User: The target is antibiotic biosynthesis monooxygenase from Enterobacterales.

Target sequence: MSGNIKLVIAKFIAQEGKGEELFDAIERCIAPSRAEEGCIHYDVYKNTQDENIFLIHEKWQGEQAIQYHFEQTHFKRLIADTDPLLAAVPDIKSIDL

Starting minibinder: NPKPLKELSREERATLLYMVMRIRTALNENEDEDGKLLVLRVKNEGGFPYSAENFSEMVGDPDVQFAVEDEDGYIVVRFRRQRSLLRRLLRR

Modelled complex:
């Protein structure tokens, strides 16, 4: 019931020298993601000691909001734009709050 | 007509990466349940060039087996992790 808020942490790691391009791709996803009805927040952080590492810190109104997010064109575009820039498959952790 | 990873189009690779991310999330959420069959269903808006090998290569976990089917307009990935006894004991 009310325990349906989900915290999501997604770690993106760029190939050497691709950090700026990776950030640009992630940045384009921020406003559309924040505009989703089920989005509580959607914030991007860069590792201060490694310019190729980013975290997206997200809160969603529940599992259904996350599933809706995964189906959005801005999310699918993020995946398409970041695929050639990534050093590894992004690590996504979802936690019930 | 399955394709090796290098022959996938940009759109096909993006779809594969999306599915792999969903799969790794599901495996992490079920970390303690070796042998459990997990299922990912994704609406198929394109062709079907995918194979179990594509998932094995990108997920990168030798203990996970994959089957992938095109079912009623969906890409359906069935996957299961089965670790050896030694690897289960060493997980901590």
């Amino acid at each position: 019931m009310s325990g349906n808020i989900k915290l999501v942490i997604a770690k993106f790691i760029a190939q050497e020298g691709k950090g700026e391009e990776l950030f640009d791709a992630i940045e384009r996803c921020i406003a559309p993601s924040r505009a989703e009805e089920g989005c509580i927040h959607y914030d991007v952080y860069k590792n201060t000691q490694d310019e190729n590492i980013f975290l997206i810190h997200e809160k969603w109104q529940g599992e259904q909001a996350i599933q809706y997010h995964f189906e959005q064109t801005h999310f699918k575009r993020l995946i398409a734009d970041t695929d050639p820039l990534l050093a590894a498959v992004p690590d996504i952790k979802s936690i019930d709050l | 007509n399955p394709k090796p990873l290098k022959e996938l189009s940009r759109e096909e690779r993006a779809t594969l990466l999306y599915m792999v991310m969903r799969i790794r999330t599901a495996l992490n959420e079920n970390e303690d349940e070796d042998g459990k069959l997990l299922v990912l269903r994704v609406k198929n808006e394109g062709g079907f060039p995918y194979s179990a090998e594509n998932f094995s290569e990108m997920v990168g976990d030798p203990d996970v087996q994959f089957a992938v089917e095109d079912e009623d307009g969906y890409i359906v990935v069935r996957f299961r992790r089965q670790r050896s006894l030694l690897r289960r004991l060493l997980r901590r």

Advisor: The structures and outcomes here are all computed predictions, with no assay behind them.

User: With R10I in the binder, is binding to the target tightened or loosened?

Advisor: Loosened, going by the prediction. R10, in the binder's first helix, forms a salt bridge with target D81. Isoleucine has no charge to offer that carboxylate, so the lost pairing is a plausible cause, though the variant cannot be placed reliably on the target. The starting design remains the current lead.

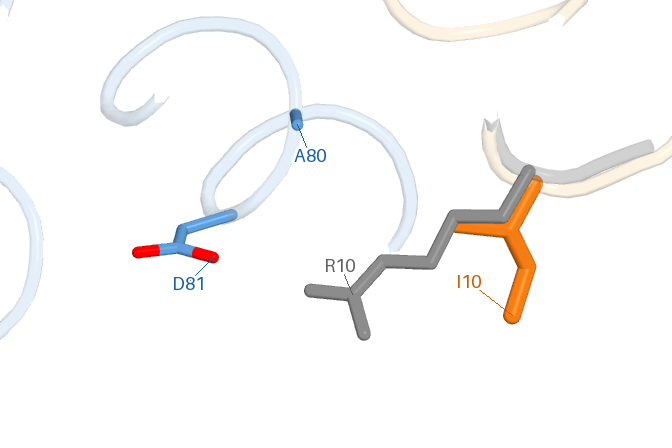
R10I laid onto the earlier design's pose, with the old side chain gray, the new one orange, and target A80 and D81 blue. In every panel, a dashed line is a polar contact in that particular model; the discussion ignores those that don't recur across predictions.

User: Assess whether the E45D variant is likely to gain or lose affinity.

Advisor: Likely neither; predicted affinity holds. E45 lies in a binder loop and only grazes target K76. Aspartate keeps the negative charge on a shorter side chain and makes no lasting contact, which suggests that the original touch contributes little. The change is not kept.

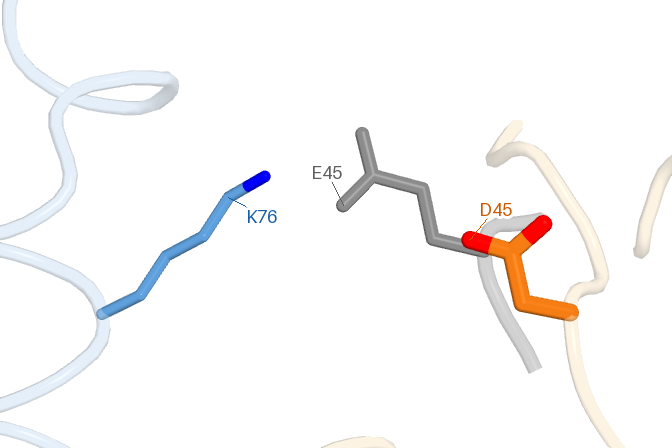
E45D shown with target K76.

User: Should R24K be avoided?

Advisor: No, it boosts predicted binding greatly. Arginine and lysine both rest against target V89 from this position in the first helix, and the contacts that differ are elsewhere. Binder T25 now meets target F70, while binder L17 leaves target V89 and binder Y18 leaves target F70. The slimmer lysine tip may let the helix settle differently while keeping its charge. This variant becomes the current lead.

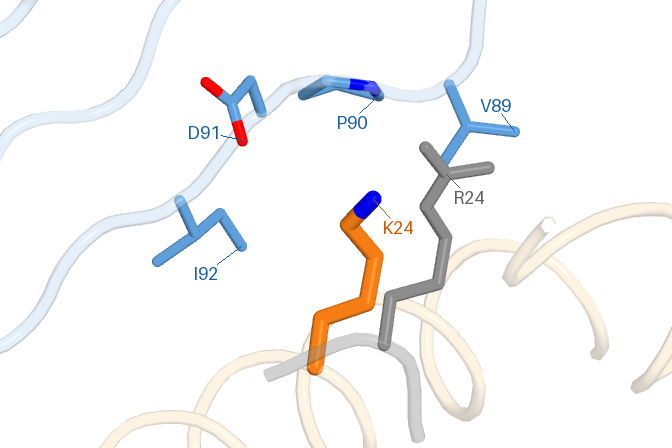
R24K beside target V89, P90, D91 and I92.

User: So if I introduce R13V, does binding go down?

Advisor: Yes, it is predicted to drop sharply. R13, in the binder's first helix, lies against target D83 and forms a salt bridge with it. Valine has neither the reach nor the charge for that, and its branching near the backbone suits helices poorly. Any of these could explain why no dependable bound arrangement emerges. R13 stays.

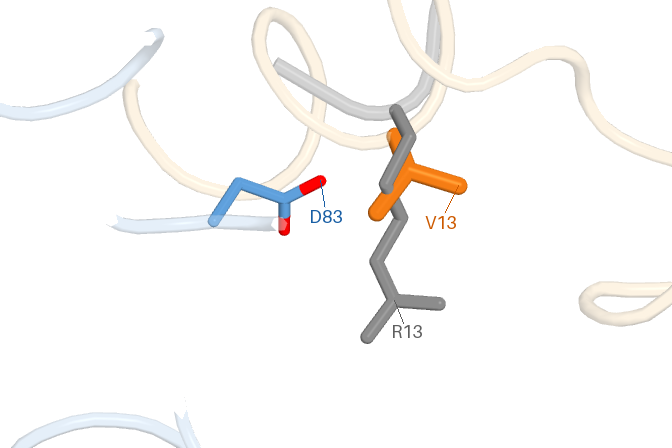
R13V overlaid on the earlier design's pose, with target D83.

User: Is the L17Y variant going to bind the target worse?

Advisor: Yes, far worse in the prediction. Binder L17 sits one helical turn beyond R13 and nestles against target I79 and D83. Tyrosine brings a longer, rigid ring with a hydroxyl, which may not fit between the binder's helix and the target's. Its own contacts are uncertain, and the current lead keeps leucine.

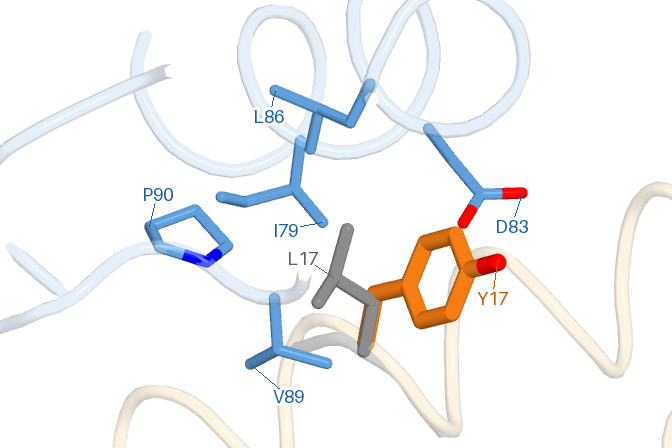
L17Y on the earlier design's pose, among target I79, D83, L86, V89 and P90.

User: Tell me what L17W does to affinity for the target.

Advisor: It lowers predicted affinity steeply. Tryptophan is hydrophobic, like leucine, yet the fit against target I79 and D83 gives way to a complex with no trustworthy geometry. Hydrophobic character alone is apparently not enough, and the broad indole probably needs more room than this spot offers. The change is dropped.

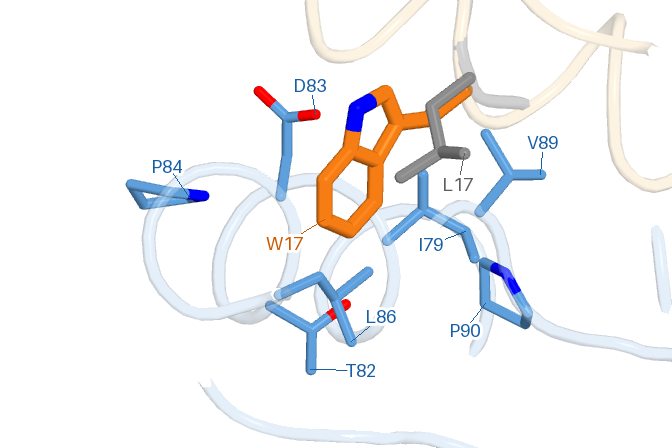
L17W on the earlier design's pose, with nearby target residues including I79, T82, D83 and L86.

User: With L17H, is binding tightened or loosened?

Advisor: Loosened a great deal, by the look of the prediction. Histidine is smaller than the other two rings, but it is still flat and rigid, and more polar than leucine. It is probably a poor substitute against the nonpolar side chain of target I79, although the variant's placement is too doubtful to show this. L17 is retained.

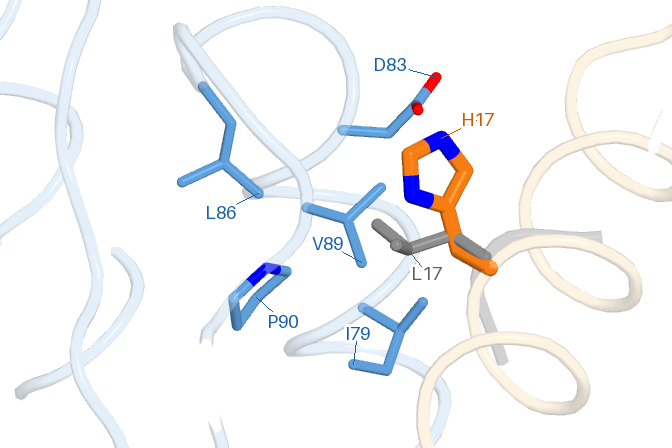
L17H with target I79, D83, L86, V89 and P90.

User: Is the L17R variant likely to gain or lose affinity?

Advisor: Likely to lose it, and the computed loss is large. Arginine could in principle pair with target D83, but no convincing docked structure results. Binder R13 already pairs with that aspartate, and a long charged group would be awkward where leucine covers target I79. The current lead is unchanged.

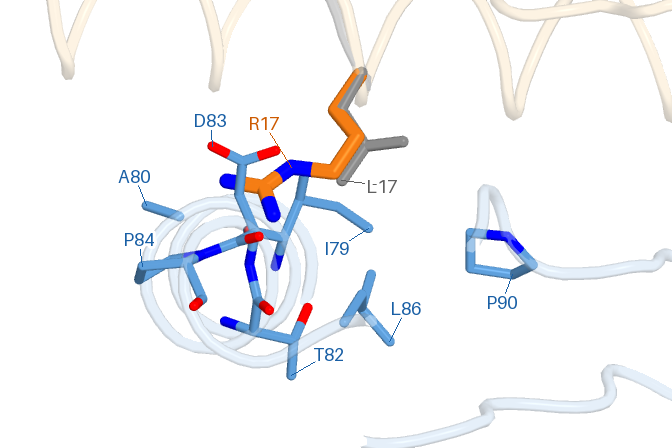
L17R placed on the earlier design's pose, near target residues including I79, A80, D83 and L86.

User: Should V76Y be avoided?

Advisor: Yes, predicted binding falls heavily. V76 is in the binder's third strand and has no consistent contact with the target, so interface contacts do not explain the result. A large ring might disturb the binder's own fold, which would fit the uncertain placement of this variant. Valine stays.

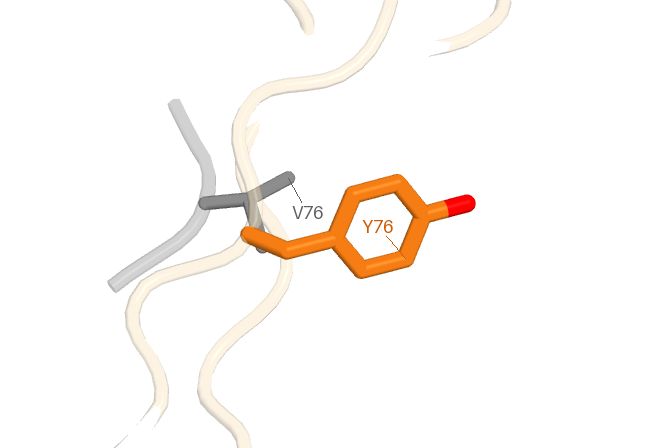
V76Y, with no target residue close enough to be drawn.

User: If I introduce R22K, does binding go down?

Advisor: Yes, a large drop is expected. From the first helix, binder R22 hydrogen bonds to target Q67, leans on F70 and forms a salt bridge with E71. With lysine, the binding arrangement is unresolved. Since the charge is preserved, the likely need is for arginine's reach and its flat guanidinium group, which can serve several partners together. R22 is kept.

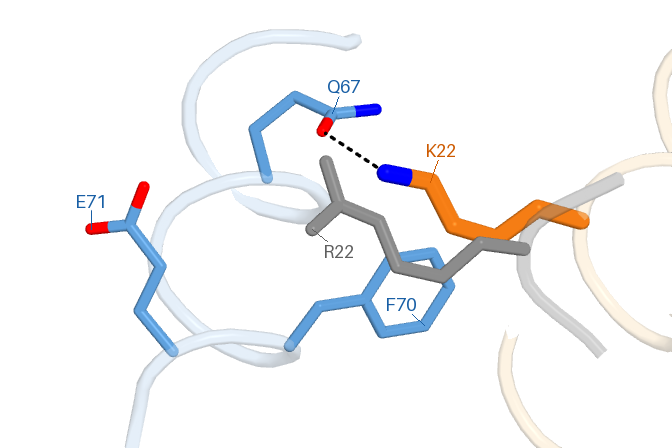
R22K next to target Q67, F70 and E71.

User: Is the A67S variant going to bind the target worse?

Advisor: No, it is predicted to bind better. Position 67 is in the binder's second strand, and neither alanine nor serine holds a contact with the target. The added hydroxyl may act within the binder, but the contacts give no explanation. The current lead is now R24K/A67S.

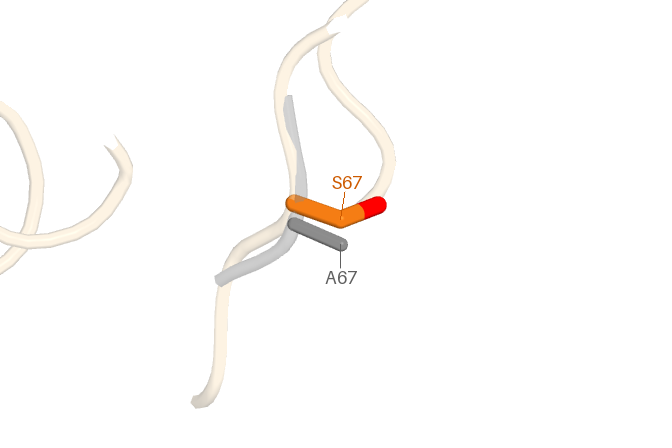
A67S, with no target residue near enough to appear.

User: Tell me what A14Y does to affinity.

Advisor: It lowers modelled affinity by a wide margin. A14, in the binder's first helix, tucks against target A80. Two facing methyl groups let helices approach closely, and a tyrosine would probably wedge them apart, though no reliable structure of the variant complex confirms it. The current lead keeps alanine.

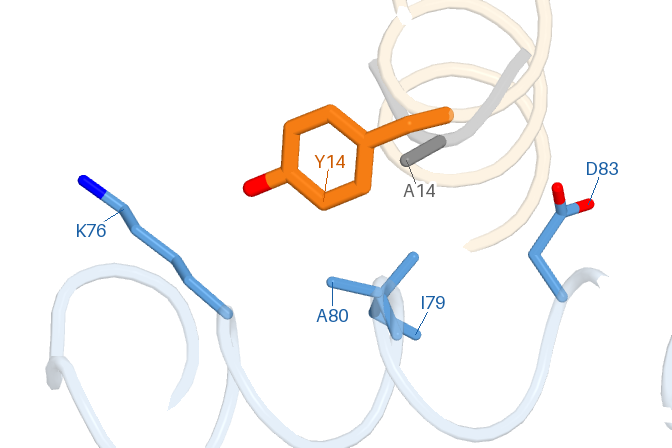
A14Y among target K76, I79, A80 and D83.

User: With K24R, is binding tightened or loosened?

Advisor: Much loosened, according to the prediction. In the current lead, K24 lies against target V89 and hydrogen bonds to the backbone of P90. Arginine does both as well, so those contacts do not account for the gap. Binder L17 does regain its contact with target V89, hinting again that position 24 affects how the helix sits. Lysine is favored with or without A67S, and it stays.

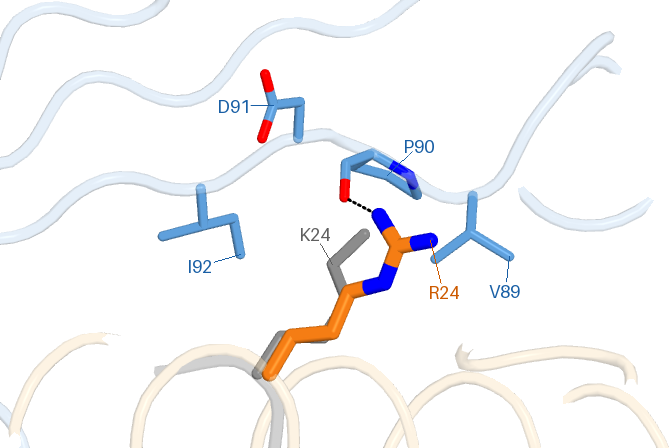
K24R beside target V89, P90, D91 and I92.

User: Assess whether R13F is likely to gain or lose affinity.

Advisor: It is expected to lose a great deal. The salt bridge from binder R13 to target D83 cannot survive this change, and the variant finds no well-defined position on the target. A large nonpolar side chain fares poorly here just as the smaller valine does, which points to the charge pairing as the missing ingredient. Arginine is retained.

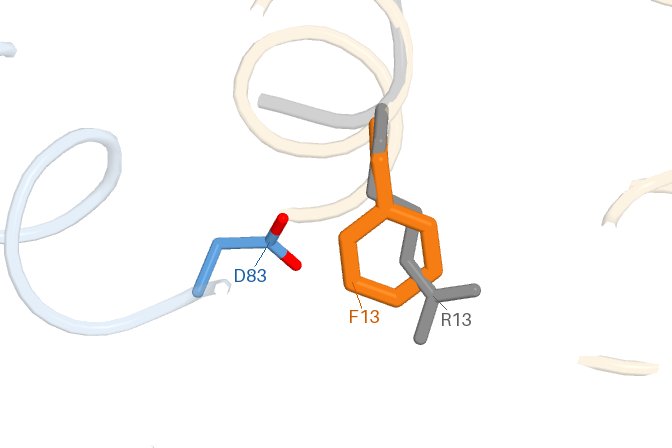
R13F superimposed on the earlier design's pose, with target D83.

User: Should N28S be avoided?

Advisor: No, it improves predicted binding. N28, late in the binder's first helix, touches target strand residues K93 and S94 and hydrogen bonds to the S94 backbone. Serine preserves all of this, and binder M21 gains a contact with target F12. The shorter side chain may make the same bond while letting the helix lie closer. R24K/N28S/A67S becomes the current lead.

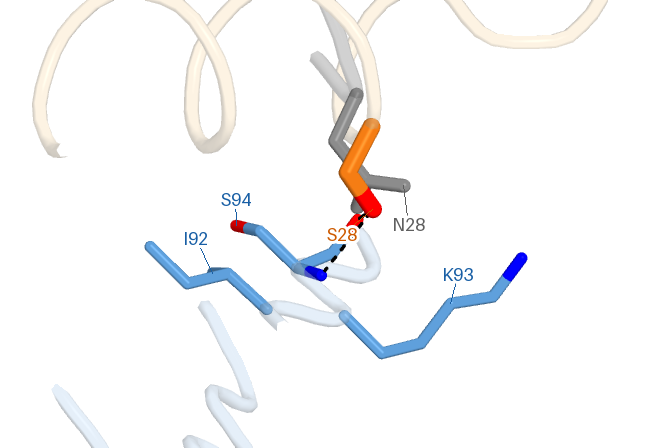
N28S alongside target I92, K93 and S94.

User: So if I introduce L17A, does binding go down?

Advisor: No, it holds about steady in the prediction. Alanine still touches target D83 but no longer reaches I79, and binder M21 loses target F12. Meanwhile, binder K24 picks up target I92 and binder E29 forms a salt bridge with target K6, which may compensate. The other changes at position 17 therefore seem to suffer from the shape or polarity they add, more than from losing leucine. With no clear gain, L17 stays.

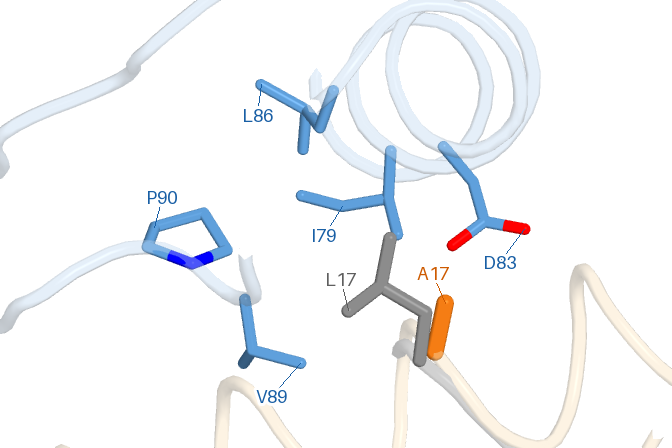
L17A with target I79, D83, L86, V89 and P90.

User: Is the N54Q variant going to bind the target worse?

Advisor: No, about equally, as modelled. N54 is in the binder's second helix and has no persistent contact with the target. Glutamine carries the same amide one carbon farther out and makes none either, so the change is left out.

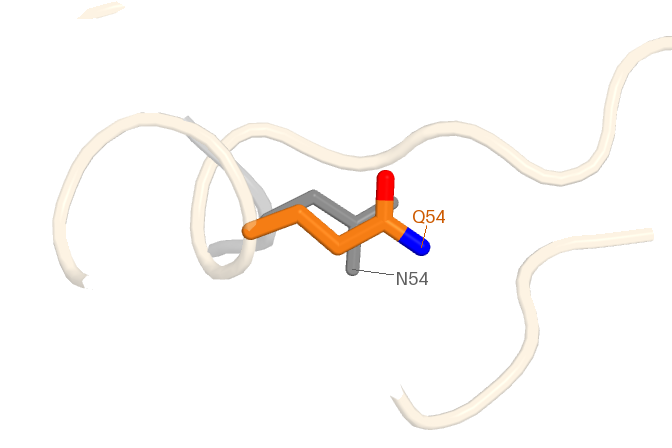
N54Q, with no target residue within drawing range.

User: Which design comes out best overall?

Advisor: R24K/N28S/A67S, which is predicted to bind far better than the starting design and has a confidently modelled interface.

Final sequence: NPKPLKELSREERATLLYMVMRIKTALSENEDEDGKLLVLRVKNEGGFPYSAENFSEMVGDPDVQFSVEDEDGYIVVRFRRQRSLLRRLLRR

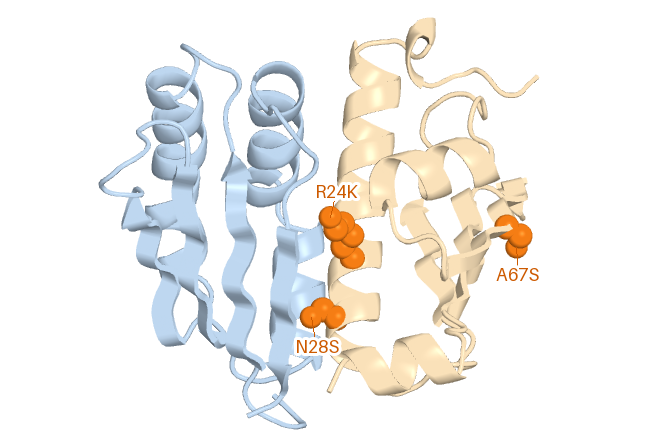
The whole final complex, with the target pale blue, the binder pale orange, and side chains that differ from the start as orange spheres.

User: What does this target want from a binder?

Advisor: The predictions favor a closely seated helix with a nonpolar center and polar anchors around it. In the center, binder Y18 meets target F70, F75 and K76, and binder M21 meets target F12, I79, P90 and I92. Binder T25 adds contact with target F70, and M58, from the binder's second helix, with target V89. No variant changes these four, so their roles rest on the modelled structure alone.

For anchors, the predictions favor arginine at binder position 13, facing target D83, and at 22, facing target Q67, F70 and E71. They prefer lysine to arginine at 24, by target V89 and P90, and serine to asparagine at 28, by the target's S94 backbone. Arginine also beats isoleucine at binder position 10, although its salt bridge is absent from the final interface. Binder position 14 suits alanine, and 17 accepts leucine or alanine. Away from the target, serine is favored at 67 for reasons that are unclear.

On the binder, the predictions argue against rings or arginine at 17, tyrosine at 14 or 76, and nonpolar replacements at 13. They also argue against treating lysine and arginine as interchangeable, since positions 22 and 24 have opposite preferences.